# Side-chain replacements in a minibinder for peptide deformylase

A metal-binding cysteine marks the active site of peptide deformylase, the enzyme that removes the formyl group from newly made bacterial proteins. The target here is the enzyme from Bacillota, and the binder is an 86-residue miniprotein. Every gain, loss or tie described below is a computational estimate, and the structures are likewise computed, not measured.

Target sequence: MAVREIIVDGDDRLRKKARPVDNIADPKIQQIVDDMIDTLYATGNGVGLAAVQVGILKRIFVIDLQDGKGLKVYINPEIIDRQGSQCNQEGCLSLPGFWGEVIRPAKVTVRAFDRNGKQFEQTATGLGAICISHETDHLNGILFKDLVISEEEAARFKQK

Starting binder: QINLNPEDYANPDPIEAARSVFRALGADMAYARIALLEPNEAEVEAVRADGSVSVLAELEREDDGRWLLAAYERDGLYFLVRPVQI

The two are predicted to dock like this:
């Protein structure tokens, strides 16, 4: 188990499309998951991490909202439903010091495999929907800075 | 439209932390009630006289035992209060 270096904006790997995991039981995949968990917690304040942010171009992310419900692993995730909209400030471990307002679905349903290879579906709202959307974008080479709106647009959204 | 600093509303009682937030937001509130209470997470609702929910507050417990506002929902919109690094 090891803390890995989080790569930052400017590294081309953040713009590549990650590939599906073929064999979840592969000890190399399990080691990547363990290292991602250690890396997330080593940040102290991060709530999500995608494998591409540690230079691994596989469709894996981990989330711990630090809400007492624990860490969750998402392998080969797909957002299968999106409803509504919300507008909140985001930051990213790969863009240190940068913050911006982003419109996300208010509610998402994600289908994924856990680290034991069991398929699950999860419907999330609020911060959960934000994090799942943000991490899924990483797997497709999309950074949240691509989606940032002006403070004026965010204020108009929040006045509704 | 008040910029909320979670430390300004921190309280060892989650319903009292939420009440102070509801007052700062100007919420229409006849009473507050706990909708969810877990060791480190609470949800508290500001309830109107007609029984409808005006604001739902999400609170998290700090190591020192105080509850701090993490987010709230009002008029169908969700607002993060504490910055999160994703």
């Amino acid at each position: 188990m090891a803390v890995r270096e989080i790569i930052v904006d400017g590294d081309d790997r953040l713009r590549k499309k990650a590939r599906p995991v073929d064999n979840i039981a592969d000890p190399k995949i399990q080691q990547i998951v363990d290292d991602m968990i250690d890396t997330l917690y080593a940040t102290g304040n991060g709530v999500g991490l995608a494998a591409v942010q540690v230079g691994i171009l596989k469709r894996i992310f981990v989330i711990d909202l630090q809400d007492g419900k624990g860490l969750k692993v998402y392998i080969n995730p797909e957002i299968i439903d999106r409803q509504g909209s919300q507008c909140n400030q985001e930051g990213c471990l790969s863009l240190p010091g940068f913050w911006g307002e982003v419109i996300r679905p208010a509610k998402v349903t994600v289908r994924a495999f856990d680290r034991n290879g069991k398929q699950f579906e999860q419907t999330a709202t609020g911060l959960g929907a934000i994090c799942i959307s943000h991490e899924t974008d990483h797997l497709n080479g999309i950074l949240f800075k691509d989606l940032v709106i002006s403070e004026e647009e965010a204020a108009r959204f929040k006045q509704k | 439209q008040i910029n909320l600093n979670p430390e300004d509303y921190a309280n060892p009682d989650p319903i009292e932390a939420a009440r102070s937030v509801f007052r700062a937001l100007g919420a229409d509130m006849a009473y507050a009630r706990i909708a969810l209470l877990e060791p480190n997470e609470a949800e508290v609702e500001a309830v109107r006289a007609d029984g409808s929910v005006s604001v739902l507050a999400e609170l998290e417990r700090e190591d020192d035992g105080r509850w701090l506002l993490a987010a709230y929902e009002r008029d169908g919109l969700y607002f993060l209060v504490r910055p999160v690094q994703i």

In the starting model, the binder's fifth strand, bearing Tyr78 and Leu80, runs past target Asn88 and Leu127. Its tail, Pro83 to Ile86, reaches the loop that holds the target's cysteine, Cys92, while binder Glu41 rests against target Asp67. Each design is made from the running best, initially this sequence, and compared with it.

1. As a result of Y78M and V84L, predicted affinity toward the target is lost. The original Tyr78 lies against target Gly126 and Leu127, and Val84 also touches that leucine. The new design cannot be placed reliably, so neither replacement can be singled out.

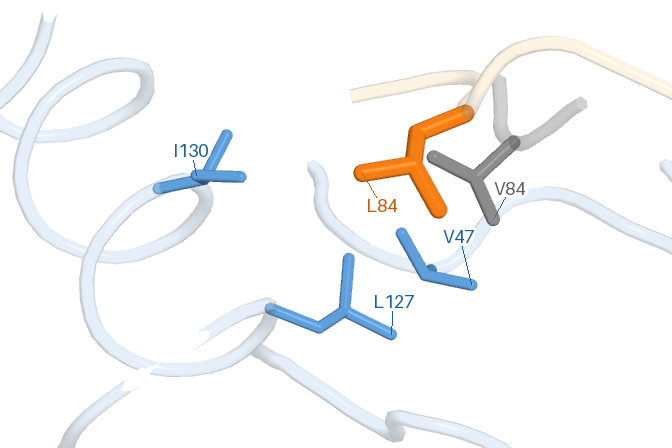
V84L is shown near target Val47, Leu127 and Ile130, with the old side chain gray, the new one orange and target residues blue. In every panel, a dashed line is a polar contact in that particular model; the description keeps to bonds found in a majority of the models.

2. The sequence containing F79V and I86K is predicted to bind more loosely. Binder Phe79 normally meets target Lys158, while Ile86 nestles against target Glu90, Cys131 and His134. Burying a charge in place of isoleucine may be costly, but there is no dependable model to separate this from the loss of the ring.

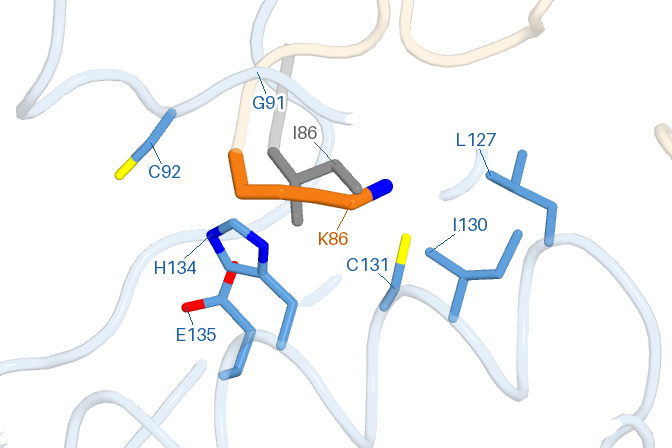
I86K is shown among target Cys92, Cys131, His134 and Glu135.

3. Carrying V84W and I86L, the binder is expected to attach less firmly. Both replacements alter the tail, where Val84 touches target Leu127 and Ile86 forms backbone hydrogen bonds with target Gly91 and Leu93. Tryptophan may be too bulky here, although the new arrangement is uncertain and either change could contribute.

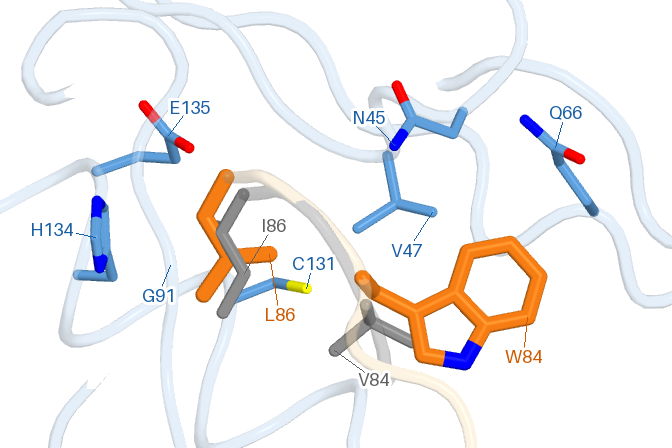
V84W and I86L are shown with target Val47, Gly91, Cys131 and His134.

4. Once E60L and Y78R are made, the modelled grip is looser than that of the running best. Binder Glu60 has no persistent partner, whereas Tyr78 covers target Gly126 and Leu127. A charged arginine plausibly suits that nonpolar patch poorly, but no trustworthy complex emerges to confirm it.

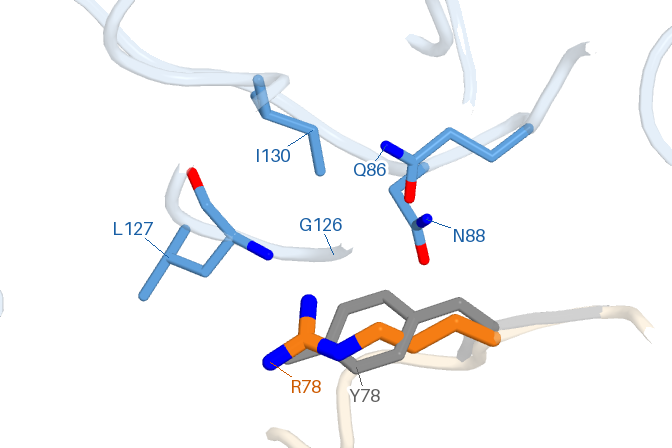
Y78R is laid onto the earlier design's pose beside target Asn88, Gly126 and Leu127.

5. Y78I with Q85I is computed to be unfavorable for binding. Besides the ring at 78, the binder gives up a glutamine that touches target Asn45, Cys92 and Leu93 and hydrogen-bonds to the cysteine's backbone. Isoleucine's side chain cannot make that bond, though the design's uncertain placement leaves the cause open.

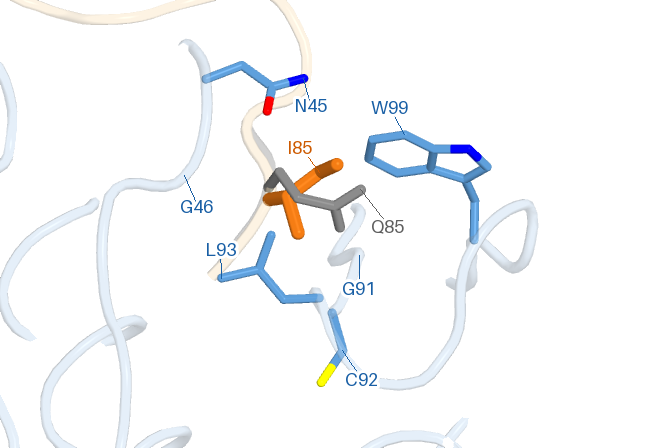
Q85I is shown near target Asn45, Cys92, Leu93 and Trp99.

6. With E41R and L80Y, predicted affinity falls. Arginine might seem a better neighbor than glutamate for target Asp67, while tyrosine might crowd the spot where Leu80 meets target Asn88 and Leu127. Without a reliable structure, neither idea can be checked.

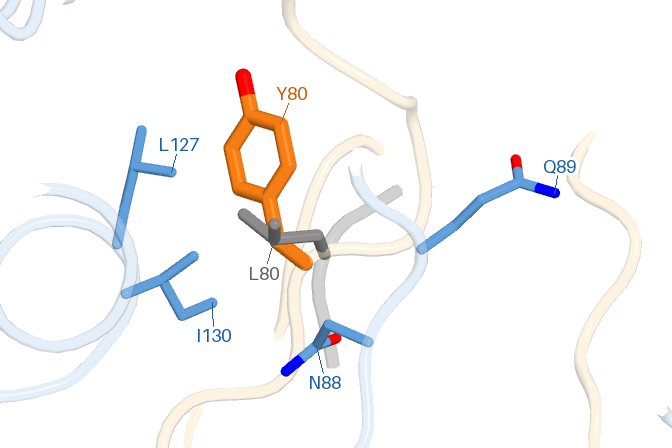
L80Y is shown beside target Asn88, Gln89 and Leu127.

7. The sequence containing Y78S and L80K binds more loosely in the prediction. Both original residues hydrogen-bond through their backbones to target Asn88 and lean on target Leu127. The new contacts are unresolved, but a small polar group and a charged one probably cover that leucine less well.

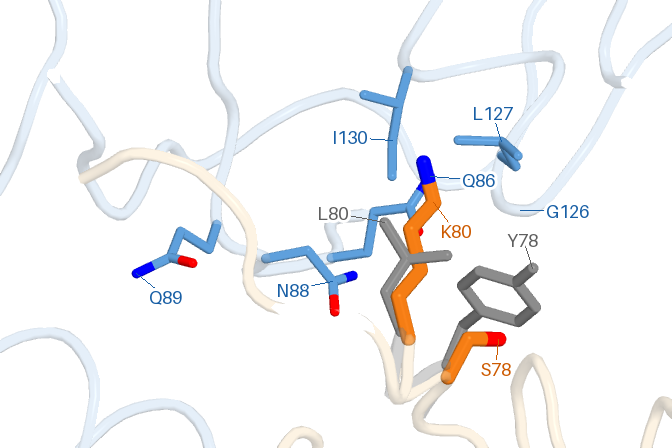
Y78S and L80K are overlaid on the earlier design's pose near target Asn88, Gly126 and Leu127.

8. Carrying I86V alone, the binder is predicted to attach less firmly. Valine keeps isoleucine's nonpolar, branched character but is one carbon smaller. Although the design finds no convincing position, the result suggests that the pocket at target Glu90, Cys131 and His134 needs more filling than valine supplies.

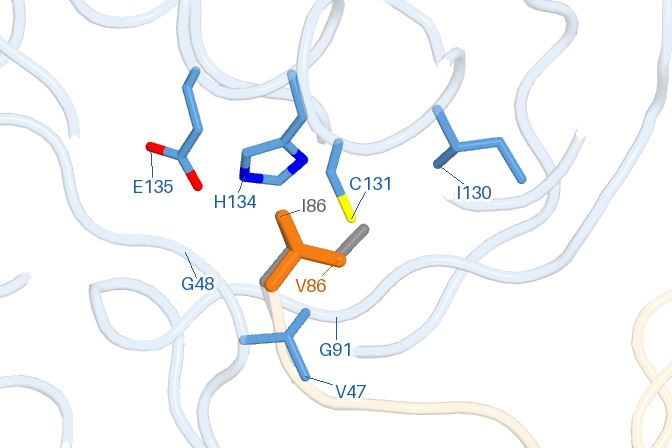
I86V is shown among target Val47, Cys131, His134 and Glu135.

9. Once L36R and P83K are made, the binder is expected to grip more tightly than the running best does. Arg36 grazes target Asp67, where leucine made no lasting contact, and Lys83 rests on target Trp99 as proline did. Elsewhere, binder Arg82 gains a hydrogen bond to the backbone of target Leu65 and Ile86 reaches target Glu135, while Gln85 leaves target Asn45. Positive charge near the aspartate or a more flexible tail could be responsible. Both replacements are carried forward.

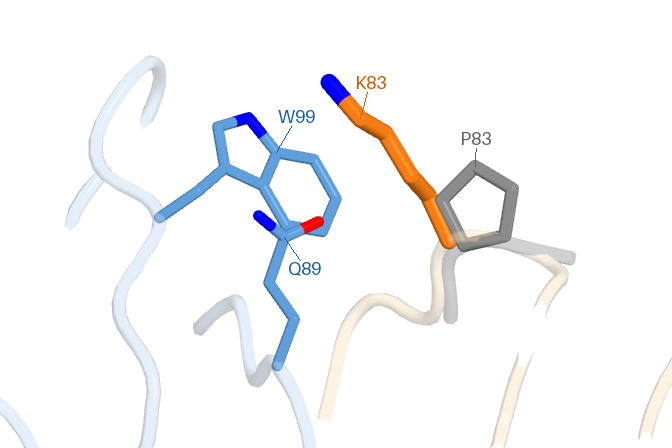
P83K is shown beside target Gln89 and Trp99.

10. V84E is predicted to be strongly unfavorable. In the running best, Val84 touches target Leu127 and shares a backbone hydrogen bond with target Gly91. The glutamate design has no well-defined bound arrangement, plausibly because a carboxylate must shed water to sit against a nonpolar surface and gets nothing in return.

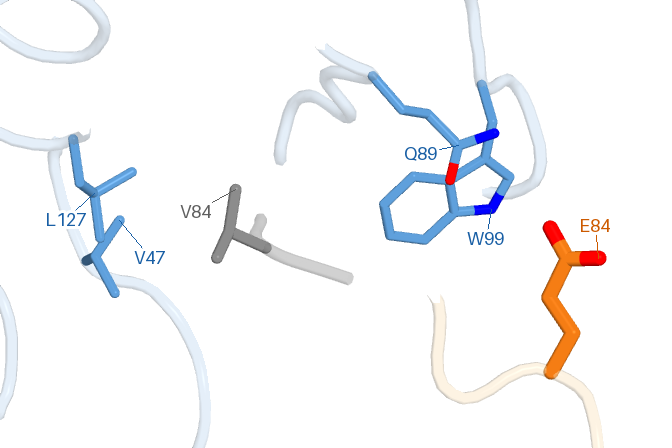
V84E is laid onto the earlier design's pose near target Val47, Trp99 and Leu127.

11. As a result of E60L and I86L, a large gain in affinity is predicted. Leu60 settles against target Asp67, whereas glutamate only brushed target Gln66. Leu86 keeps the backbone bonds and the contacts with target Glu90, Cys131 and His134, but no longer touches Glu135. Binder Gln85 regains target Asn45 and adds a backbone bond to it, Val84 loses its bond to target Gly91, and Glu41 stays near the like-charged target Asp67 without resting on it.

Removing an acid near the aspartate may help, as may leucine's different branching in the pocket. Each replacement appeared earlier in a losing pair, which shows how little a pair reveals about either member. Both join the running best.

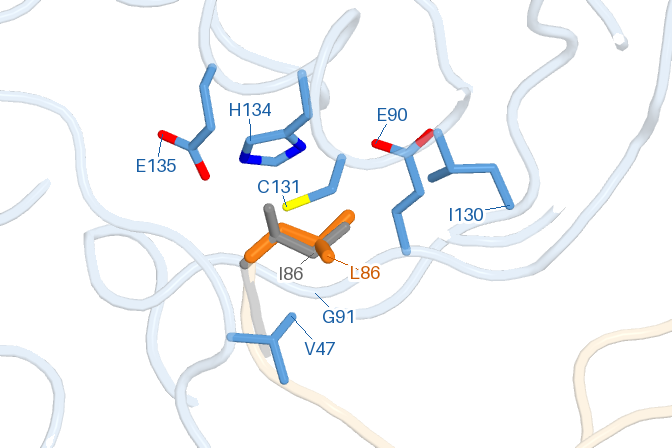
I86L is shown among target Glu90, Gly91, Cys131 and His134.

12. The sequence containing L80Q and K83V is modelled as binding more loosely. Gln80 keeps leucine's contacts but sets a polar amide against target Leu127. Val83 still touches target Trp99 but lacks the hydrogen bond that Lys83 now makes to target Gln89. Either difference could explain the decline.

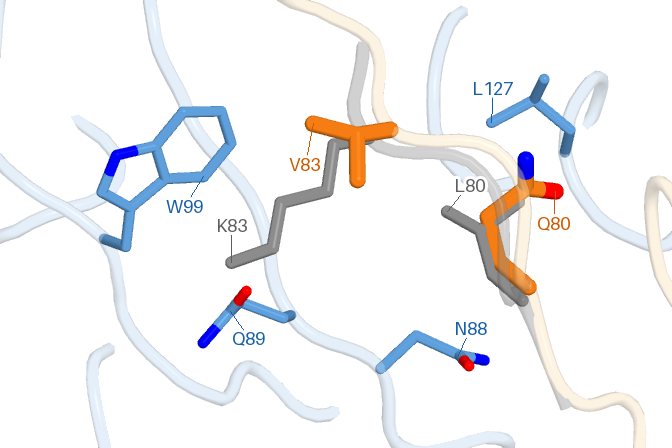
L80Q and K83V are shown with target Asn88, Gln89, Trp99 and Leu127.

13. Carrying L60Q and Q85S, the binder is expected to attach far less firmly. Gln60 trades contact with target Asp67 for a hydrogen bond to the backbone of target Gln66. Ser85 hydrogen-bonds to target Asn45 but loses target Trp99 and the bond to Cys92. The new hydrogen bonds apparently fail to repay the lost packing.

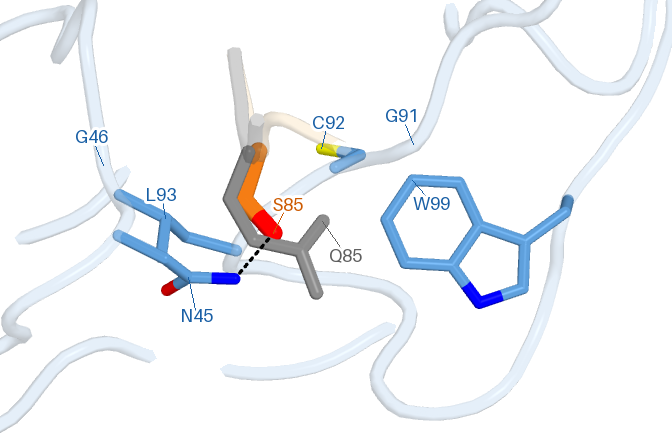
Q85S is shown near target Asn45, Cys92, Leu93 and Trp99.

14. Once E41Y is made, the predicted grip is tighter than that of the running best. Glu41 held a negative charge close to target Asp67, and tyrosine lies against that residue with a neutral ring, probably relieving repulsion. Binder Arg36 now hydrogen-bonds to the aspartate's backbone, Glu38 meets target Gly68, and Val84 recovers its bond to target Gly91. In exchange, Leu60 leaves the aspartate, and Arg82 and Gln85 lose their bonds to target Leu65 and Asn45, respectively. The replacement is kept.

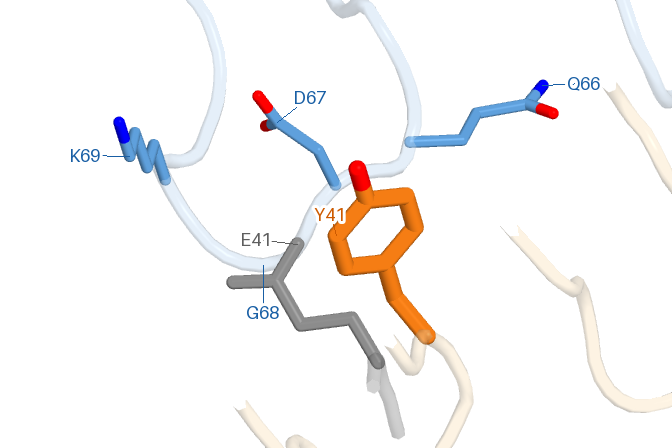
E41Y is shown beside target Gln66, Asp67, Gly68 and Lys69.

15. Q85I with L86Q is computed to be strongly unfavorable. Gln85 had rested on target Leu93 and Trp99, and Leu86 on target Val47, Glu90, Cys131 and His134. No reliable complex results. A polar group in leucine's pocket is a likely cost, though Ile85 may share the blame.

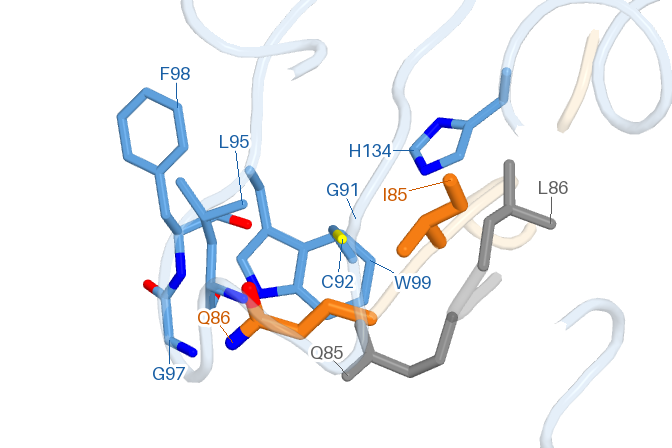
Q85I and L86Q are overlaid on the earlier design's pose near target Gly91, Cys92, Trp99 and His134.

16. As a result of Y41E and S54A, predicted affinity drops. Binder position 54 has no stable target contact with either side chain. Glu41 again brings like charge to target Asp67, and the contacts that Arg36, Glu38 and Val84 gained in design 14 disappear, although others form. Since that design isolated the opposite change, the returning acid is the probable cause.

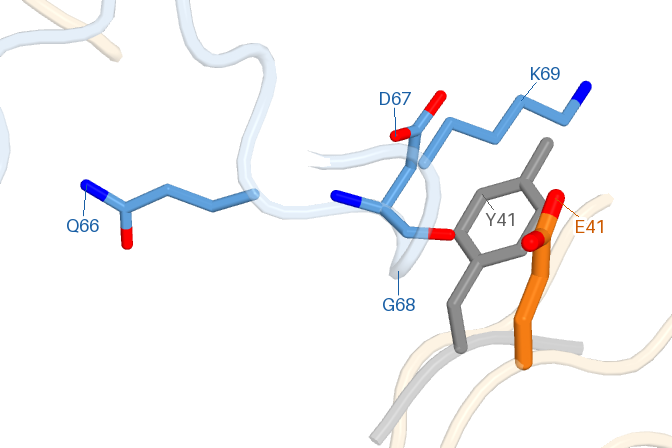
Y41E is shown beside target Gln66, Asp67, Gly68 and Lys69.

17. The sequence containing Y78F and Q85R is predicted to bind with roughly unchanged tightness. Phe78 preserves tyrosine's contacts and adds target Ile130. Arg85, like glutamine, lies along target Leu93 and Trp99 and keeps the backbone bond to target Val47. Unless opposing effects cancel, the ring at 78 and the length at 85 seem to matter more than the hydroxyl or amide. The running best is retained.

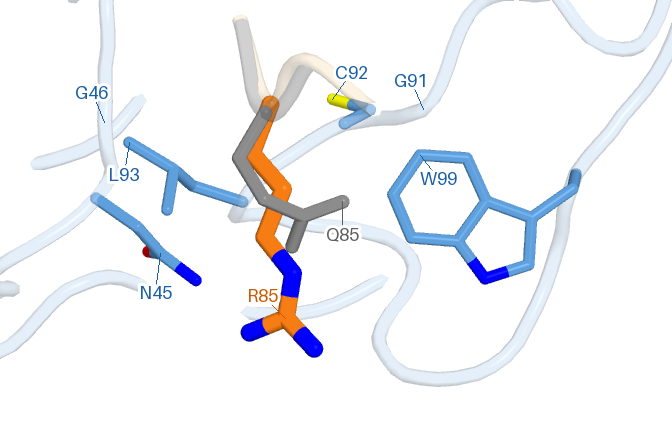
Q85R is shown near target Asn45, Cys92, Leu93 and Trp99.

18. Carrying E38F and L86N, the binder is expected to attach much less firmly. Phe38 touches target Gly68 just as glutamate did. Asn86 keeps its backbone bonds and adds one to target Gln53, but loses target Val47 and Glu90, while binder Val84 parts from target Gly91 and Leu127. These changes point to a poorly seated polar residue at 86, although its effect is not isolated.

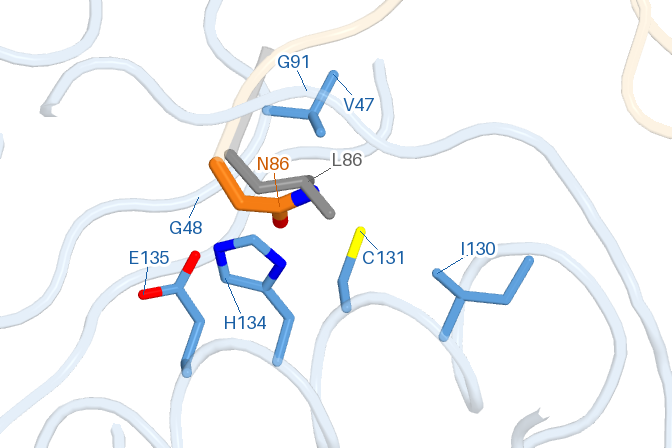
L86N is shown among target Val47, Gly91, Cys131 and His134.

The best design overall is design 14, which combines L36R, E41Y, E60L, P83K and I86L. It is predicted to bind far better than the starting sequence, and its interface is modelled with confidence.

Final binder: QINLNPEDYANPDPIEAARSVFRALGADMAYARIARLEPNYAEVEAVRADGSVSVLAELLREDDGRWLLAAYERDGLYFLVRKVQL

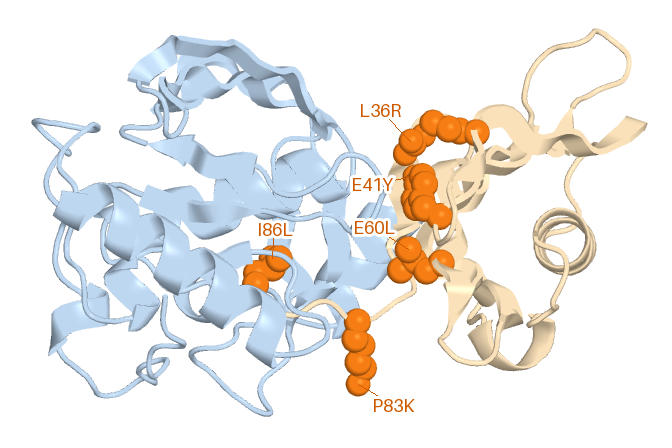
The whole final complex is shown with the target pale blue, the binder pale orange and the side chains that differ from the start as orange spheres.

The predictions favor a binder whose tail forms backbone hydrogen bonds with target Val47, Gly91 and Leu93 and ends in a sizable nonpolar side chain against target Cys131 and His134. Leucine holds this position, 86, in the best design; valine falls short of isoleucine, and designs with polar or charged residues there fare poorly. Position 85 appears to want a long side chain, glutamine or arginine, reaching target Leu93 and Trp99. Position 84 suits a compact valine and should not be acidic, while lysine at 83 fits beside target Trp99.

Along the fifth strand, the predictions favor an aromatic ring at 78 and leucine at 80 over target Leu127, with backbone bonds to target Asn88 and with Phe79 beside target Lys158. Facing the target's Asp67 loop, they favor tyrosine at 41, accompanied by arginine at 36 and leucine at 60, whose separate contributions are unknown. They argue against placing negative charge near that aspartate, and against trading nonpolar packing for extra hydrogen bonds.